Student: The target is a leucine-rich repeat-containing domain protein from Rhabditida.

Target sequence: MYSLEYLDLRNNAIETVESVYPLGSLPCLEALYLKGNPVRKVVEYRTRLLEAFGERNWEVRLDGKAPDDRERDTVRLRLALRRAREEKEEKERKRREKIEEKIRRCY

Starting antibody Fv, heavy chain (HC) and light chain (LC), each numbered sequentially: VH: EVQLVESGGGLVQPGGSLRLSCAASGFTSDYYLDHWVRQAPGKGLEWVAYILEPAGEIYYADSVKGRFTISADTSKNTAYLQMNSLRAEDTAVYYCARVDLDIDDPRGFELRFAYWGQGTLVTVSS VL: DIQMTQSPSSLSASVGDRVTITCRASQSIGNYLAWYQQKPGKAPKLLIYSASTLQSGVPSRFSGSRSGTDFTLTISSLQPEDFATYYCQQEFIPRITFGQGTKVEIK

Predicted starting complex, target first:
């Protein structure tokens, strides 16, 4: 599975980006075909799905098309927001852990 | 009450430099885009640049890339536009505008400008 | 880039007239379109977002609609204070683009 480079999902009933978002974790995937699925009618589907590939999004062809410059700019912003959220959640978790450690130690 | 206040406009010769400021107050969102939008006399609106806070992601219009630098000081809740190598076609009223972001909505960005400053005039003339 | 083409570039109308302004996107942008009103010497004011949602405090004589990539701003009964220039703006990608504007003059 981790060596998969090509995945053809054409002519299925995939409706949401969320259902295929996990494909972004496949480190070698470079070609993904979704033509003939309802998800292609979601206005933001390409950039939302390309976000799932992280920094390698420029390496991925969706239905044979690499991201254009406009799509790369949009994904770049989406990734920046995702990183900012993850950093905030990590900071909050570490702060909560520090408070809990003090409570255990002192009380 | 939310407020955006631009400053730093003025008259400058071609090739000169100016630094614009956009001071924000009353905003409560943790995540936002600060935009600069300009309007040449008698012309339409032209987007110039944005900075995403707190992440620091920046984007420029092709017409200003390499000459303008957007930055921010979050401790002062202020965005800046450093304008170098100014040209006559940079003559415009410069507005700042803020877009508050909901980072929990991965589907899209609300890229509408409900909040604008009053504008600051930049005149590039010999 | 997503080009926004407004028409007409200007129009003259009488108080009480129904006024229609059109904006066409160069690609599909869903409902991600905003309309602004700008009076001389003032910053633009948001009227409508998401193609048809009226911003708080905007009179109900303003409305917006979409058909494919064509967007329409309608003023059902033009008032003297509606003398202004109107801009559309795509909300779809972070690289913001505006229409060139429509100047509405009252006869």

Tutor: All structures and binding changes here are computed by a structure prediction model, not measured.

Student: What does the first round, HC R107→K, do?

Tutor: HC R107, in CDR-H3, rests against target R48, and its backbone hydrogen-bonds to target R78. Predicted binding is essentially unchanged. Lysine only grazes R78, suggesting the old contacts are dispensable. The starting design stays.

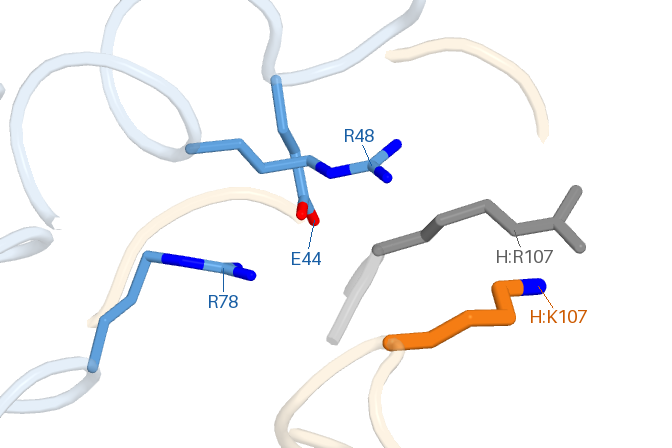
HC R107→K near target E44, R48 and R78, with the old side chain gray, the new one orange and target residues blue. Each close-up shows one of several predicted models, with close polar atoms joined by dashes; the text counts only contacts that most of the models share.

Student: And LC I93→L?

Tutor: This CDR-L3 isoleucine lies against target R70. The prediction is level, so isoleucine stays. The variant has no reliable pose to interpret.

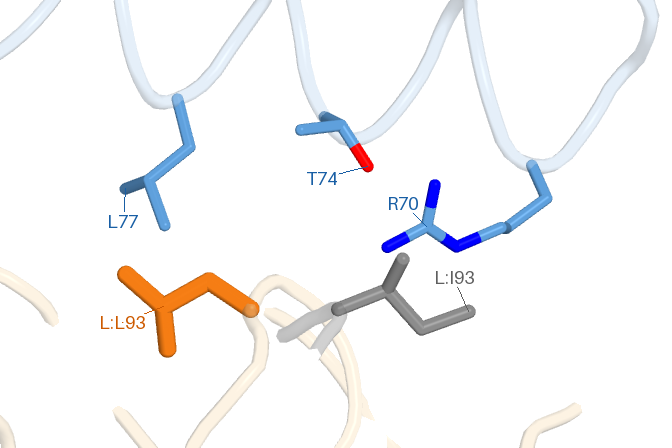
LC I93→L near target R70, T74 and L77.

Student: What about HC A55→S, R107→N and G108→S together?

Tutor: HC A55 skims target A80, HC R107 meets target R48 and R78, and HC G108 has no lasting contact. Predicted binding holds steady. Asparagine hydrogen-bonds to both arginines, but HC L52 loses target L77, perhaps cancelling any benefit. None is kept.

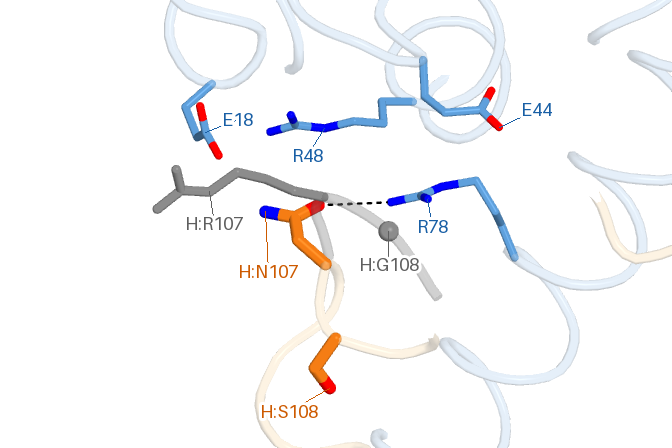
HC R107→N and G108→S near target E44, R48 and R78.

Student: Next come HC E57→R, HC I58→L and LC G30→F.

Tutor: In CDR-H2, HC E57 touches target A80 and forms a salt bridge with target R76, which also hydrogen-bonds to the HC I58 backbone. LC G30 brushes target V43. The set is predicted to weaken binding and is dropped. Arginine might repel R76, but the pose is uncertain and no substitution is isolated.

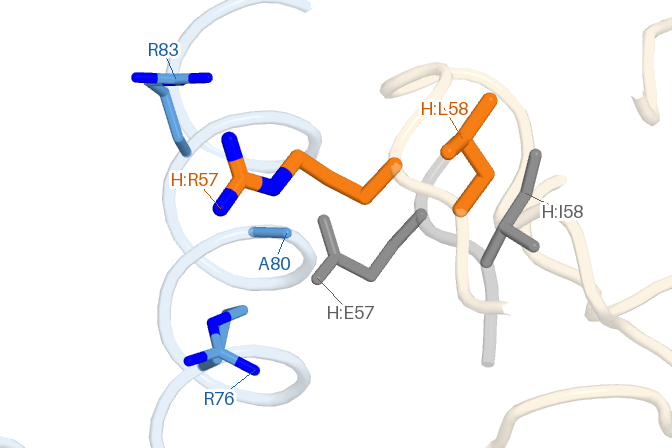
HC E57→R and I58→L near target R76, A80 and R83.

Student: How does LC P94→F fare?

Tutor: The CDR-L3 proline sits against target T74 and L77. The result is a large predicted gain, making this the best design so far. Phenylalanine packs against target D73 and L77, and its backbone hydrogen-bonds to D73. The pose shifts, with HC Y31 moving from target A84 to L81 and HC Y50 hydrogen-bonding to target R76. Removing proline frees a backbone NH and adds flexibility, which may let the loop settle against the helix.

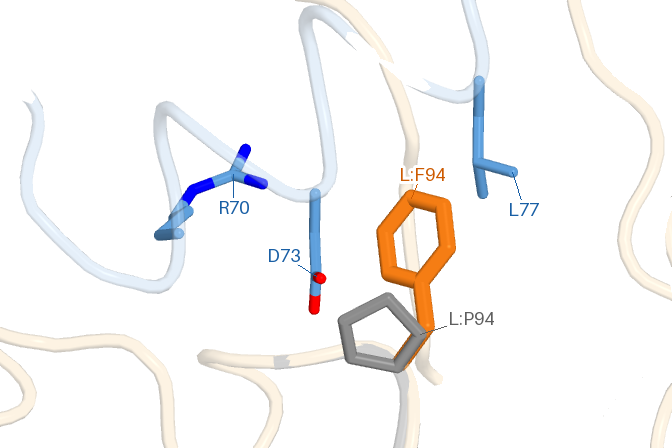
LC P94→F near target R70, D73 and L77, with the old binder laid onto the new pose.

Student: Building on that, what of HC L33→I, HC L52→D and LC F94→G?

Tutor: HC L33 has no stable contact, HC L52 covers target L77 and L81, and LC F94 meets target D73 and L77. Predicted binding falls sharply, so all are discarded. With no trustworthy pose, I can only infer that placing a charge against leucines, or removing the phenyl ring, is costly.

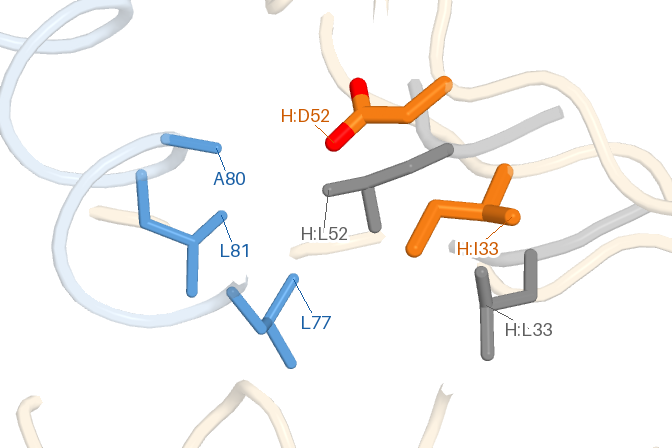
HC L52→D and L33→I near target L77, A80 and L81.

Student: And HC L52→I with LC Y32→L and F92→I?

Tutor: HC L52 covers those same target leucines. Both LC aromatics lean on target R70, the tyrosine also hydrogen-bonding to it. This is a large predicted loss, and nothing carries forward. The pose is unreliable, but aromatic rings pair well with arginine, so losing them may contribute.

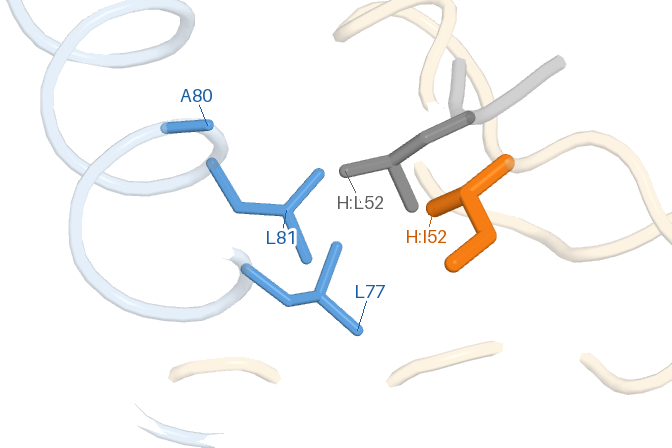
HC L52→I near target L77, A80 and L81.

Student: What happens with HC Y31→E?

Tutor: This CDR-H1 tyrosine rests on target L81. The substitution is predicted to strengthen binding, giving a new best design so far. Glutamate keeps that contact and forms a salt bridge with target R85, while HC I103 gains contacts with target R78 and R82. A slimmer polar side chain probably suits this arginine-rich stretch.

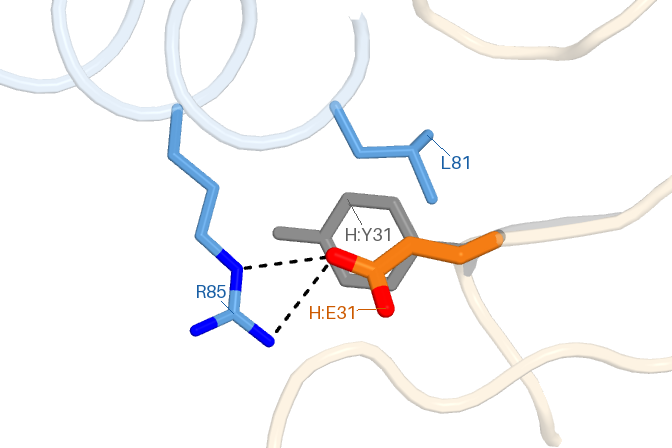
HC Y31→E near target L81 and R85.

Student: Then HC D104→T?

Tutor: HC D104, in CDR-H3, also forms a salt bridge with target R85. A predicted loss follows, so aspartate stays. Threonine makes no lasting contact, and HC I103 loses its packing on target L81 and its backbone bond to target R78. The charge pair likely steadies the loop.

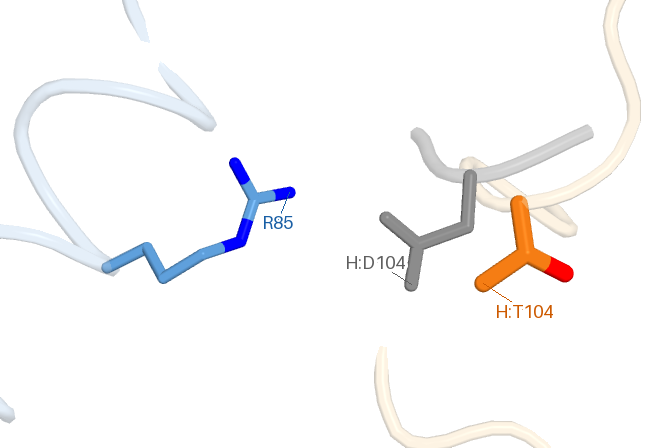
HC D104→T near target R85.

Student: What about HC Y59→E?

Tutor: In the current pose, this CDR-H2 tyrosine has no persistent contact. Predicted binding barely moves, and tyrosine stays. Glutamate does form a salt bridge with target R76, but exposed charge pairs often just repay the cost of shedding water.

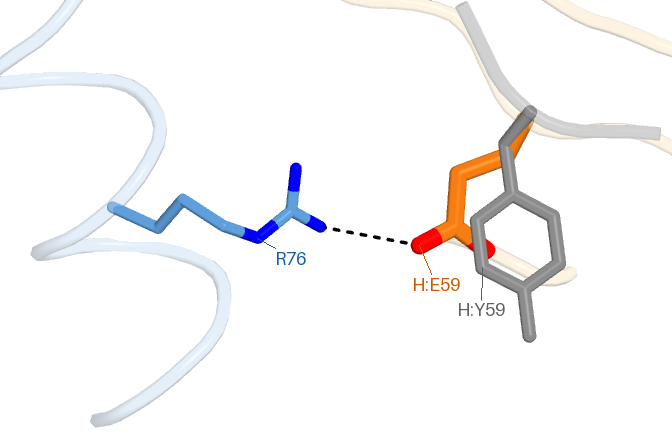
HC Y59→E near target R76.

Student: And HC L52→V alone?

Tutor: The leucine spans target L77 and L81. Valine is predicted to weaken binding and is set aside. It reaches only L77, so leucine's length and shape seem to matter.

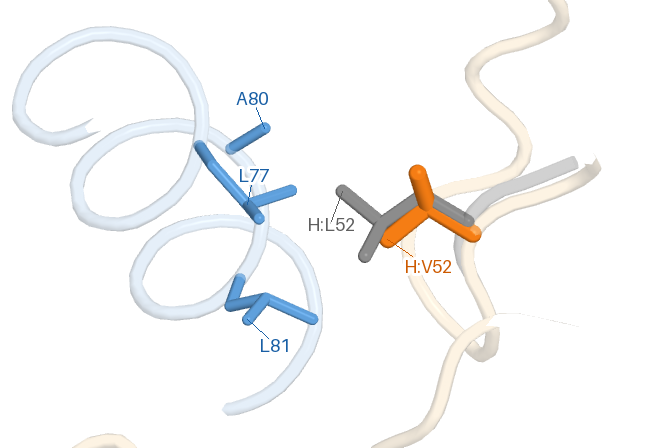
HC L52→V near target L77, A80 and L81.

Student: How about HC D104→S?

Tutor: This is the aspartate paired with target R85. Serine brings a predicted loss, so aspartate remains. As with threonine, the salt bridge and the HC I103 bond to target R78 vanish. A hydroxyl apparently cannot replace the charge.

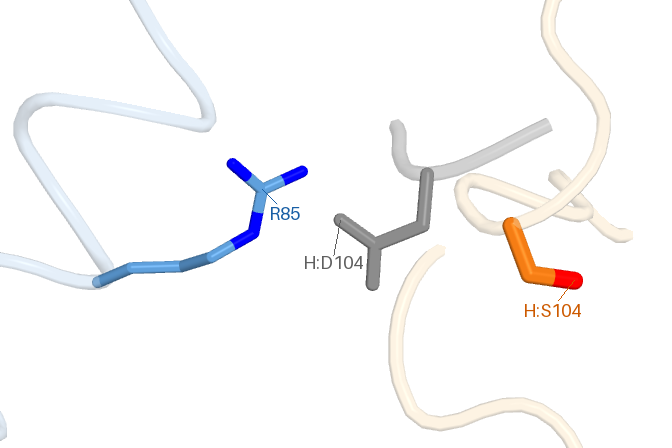
HC D104→S near target R85.

Student: What does HC R107→L do?

Tutor: The arginine now lies against target V43. Binding is predicted to weaken, and leucine is not kept. It only skims target V43 and E44, while HC I103 loses its bond to target R78 and HC P106 leaves target R48. The cost may lie in disturbing the loop.

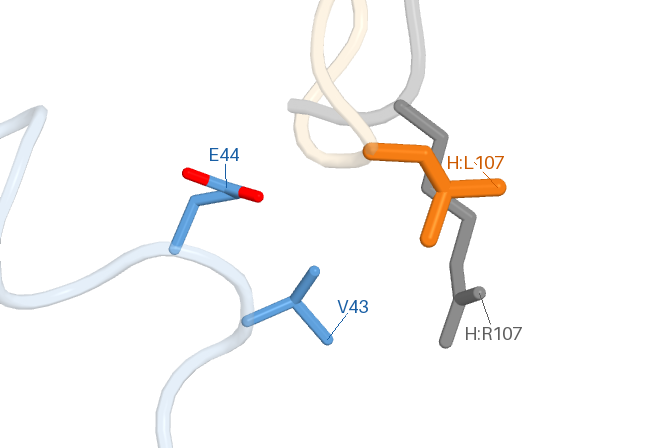
HC R107→L near target V43 and E44.

Student: Next are HC E31→L, E57→I and F109→L.

Tutor: HC E31 meets target L81 and R85, HC E57 touches target A80, and HC F109 in CDR-H3 covers target L77, R78 and L81. The predicted loss is large, and the set is dropped. HC L31 adds target A84 but loses the salt bridge, HC I57 barely makes contact, and HC L109 misses L81. LC F94 also loses its bond to target D73. Lost charge and thinner packing could both contribute.

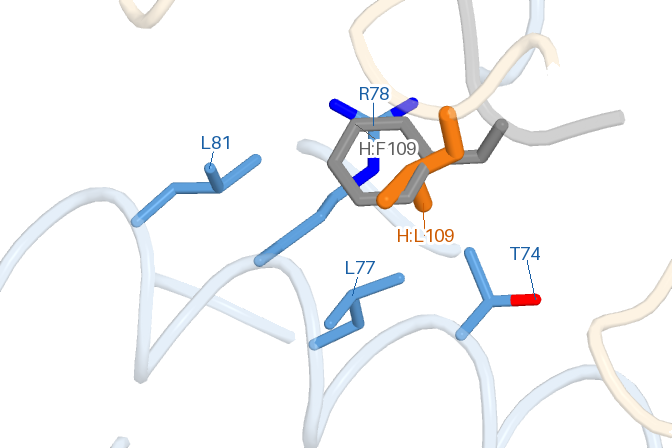
HC F109→L near target T74, L77, R78 and L81.

Student: And HC P106→L?

Tutor: This CDR-H3 proline nestles against target V43, E44 and R48. Leucine gives a predicted loss, so proline stays. Only the R48 contact survives, HC I103 loses contacts with target R78 and R82, and HC D104 parts from target R85. Proline's rigidity probably positions these neighbours.

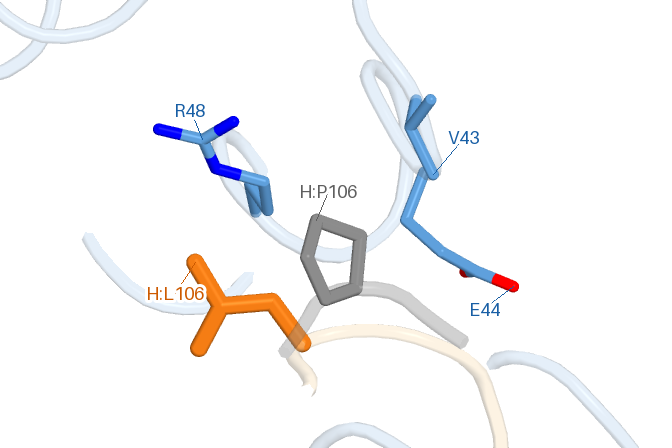
HC P106→L near target V43, E44 and R48.

Student: What about HC I58→T, Y59→E, I103→L and R107→G?

Tutor: HC I58 and Y59 have no steady contacts. HC I103 packs against target R78, L81 and R82, with a backbone bond to R78, and HC R107 touches target V43. Together they yield a predicted gain and become the best design so far. HC L103 keeps those contacts and adds target R85, which also pairs with HC D102. HC T58, E59 and G107 touch little or nothing. Leucine's reach may help, but the credit cannot be divided.

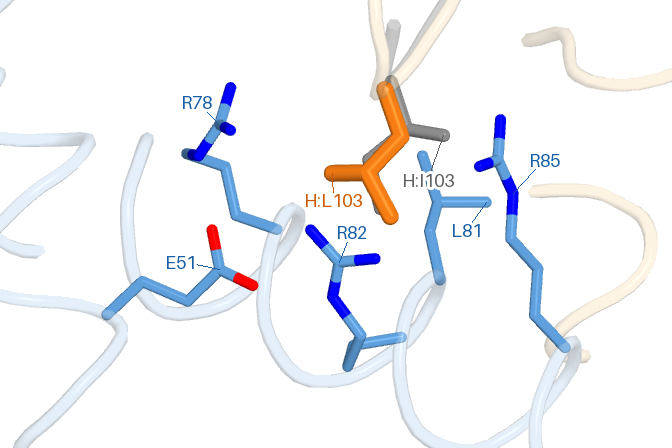
HC I103→L near target R78, L81, R82 and R85.

Student: Then HC E31→Q, HC L101→Y and LC F94→I?

Tutor: HC E31 meets target L81 and R85, HC L101 grazes L81, and LC F94 meets target D73 and L77. The combination is predicted to strengthen binding and becomes the best design so far. HC Y101 packs on L81 and hydrogen-bonds to target R78. LC I94 keeps its bond to D73 but leaves L77, which HC Y50 now touches, and HC E59 pairs with target R76. These additions may outweigh the R85 salt bridges lost at HC 31 and 102, though no substitution is isolated.

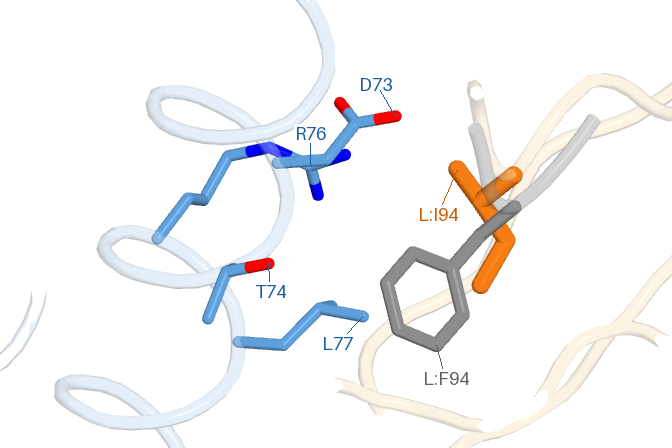
LC F94→I near target D73, T74, R76 and L77.

Student: And HC L103→N, HC D104→Y and LC F92→Y?

Tutor: HC L103 lies along target R78, L81, R82 and R85, HC D104 pairs with R85, and LC F92 rests on target D68 and R70. Predicted binding drops steeply, so none is kept. LC Y92 hydrogen-bonds to D68 and, through its backbone, to R70, but both new HC residues lose steady contact. That probably dominates, given the earlier losses at HC 104.

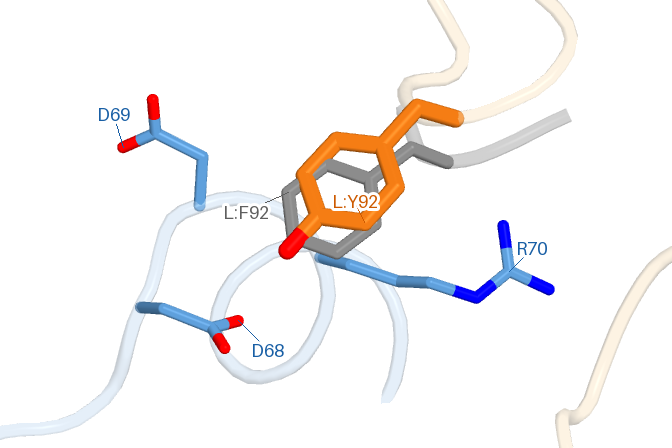
LC F92→Y near target D68, D69 and R70.

Student: Which design comes out best overall?

Tutor: The one carrying HC Q31, T58, E59, Y101, L103 and G107 with LC I94. It shows a large predicted gain over the start, and its interface is confidently modelled.

Its sequence: VH: EVQLVESGGGLVQPGGSLRLSCAASGFTSDQYLDHWVRQAPGKGLEWVAYILEPAGETEYADSVKGRFTISADTSKNTAYLQMNSLRAEDTAVYYCARVDYDLDDPGGFELRFAYWGQGTLVTVSS VL: DIQMTQSPSSLSASVGDRVTITCRASQSIGNYLAWYQQKPGKAPKLLIYSASTLQSGVPSRFSGSRSGTDFTLTISSLQPEDFATYYCQQEFIIRITFGQGTKVEIK

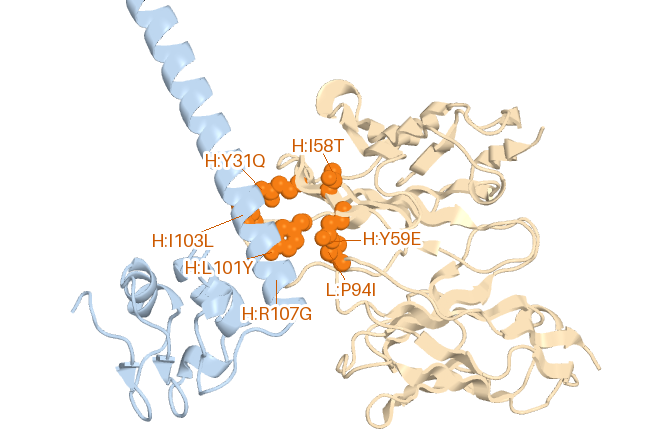
The whole final complex, with the target pale blue, the binder pale orange and side chains that differ from the start as orange spheres.

Student: So what does this target want from a binder?

Tutor: The predictions favor hydrophobic cover along its helix at L77, R78 and L81, supplied by HC L52, Y101, L103 and F109, with polar residues at the edges. They favor aspartate at HC 104 facing target R85, and proline at HC 106. HC 31 accepts glutamate or glutamine, while HC E57 and E59 pair with target R76, though their individual value is unclear. LC 94 suits a bulky hydrophobe whose backbone can bond to target D73, and the aromatics LC Y32 and F92 rest on target R70.

They disfavor shortening HC 52, neutralizing HC 104, leucine at HC 106 or 107, and proline at LC 94. Combinations that strip hydrophobic or aromatic contacts fare worst, and an extra salt bridge alone does not guarantee a predicted gain.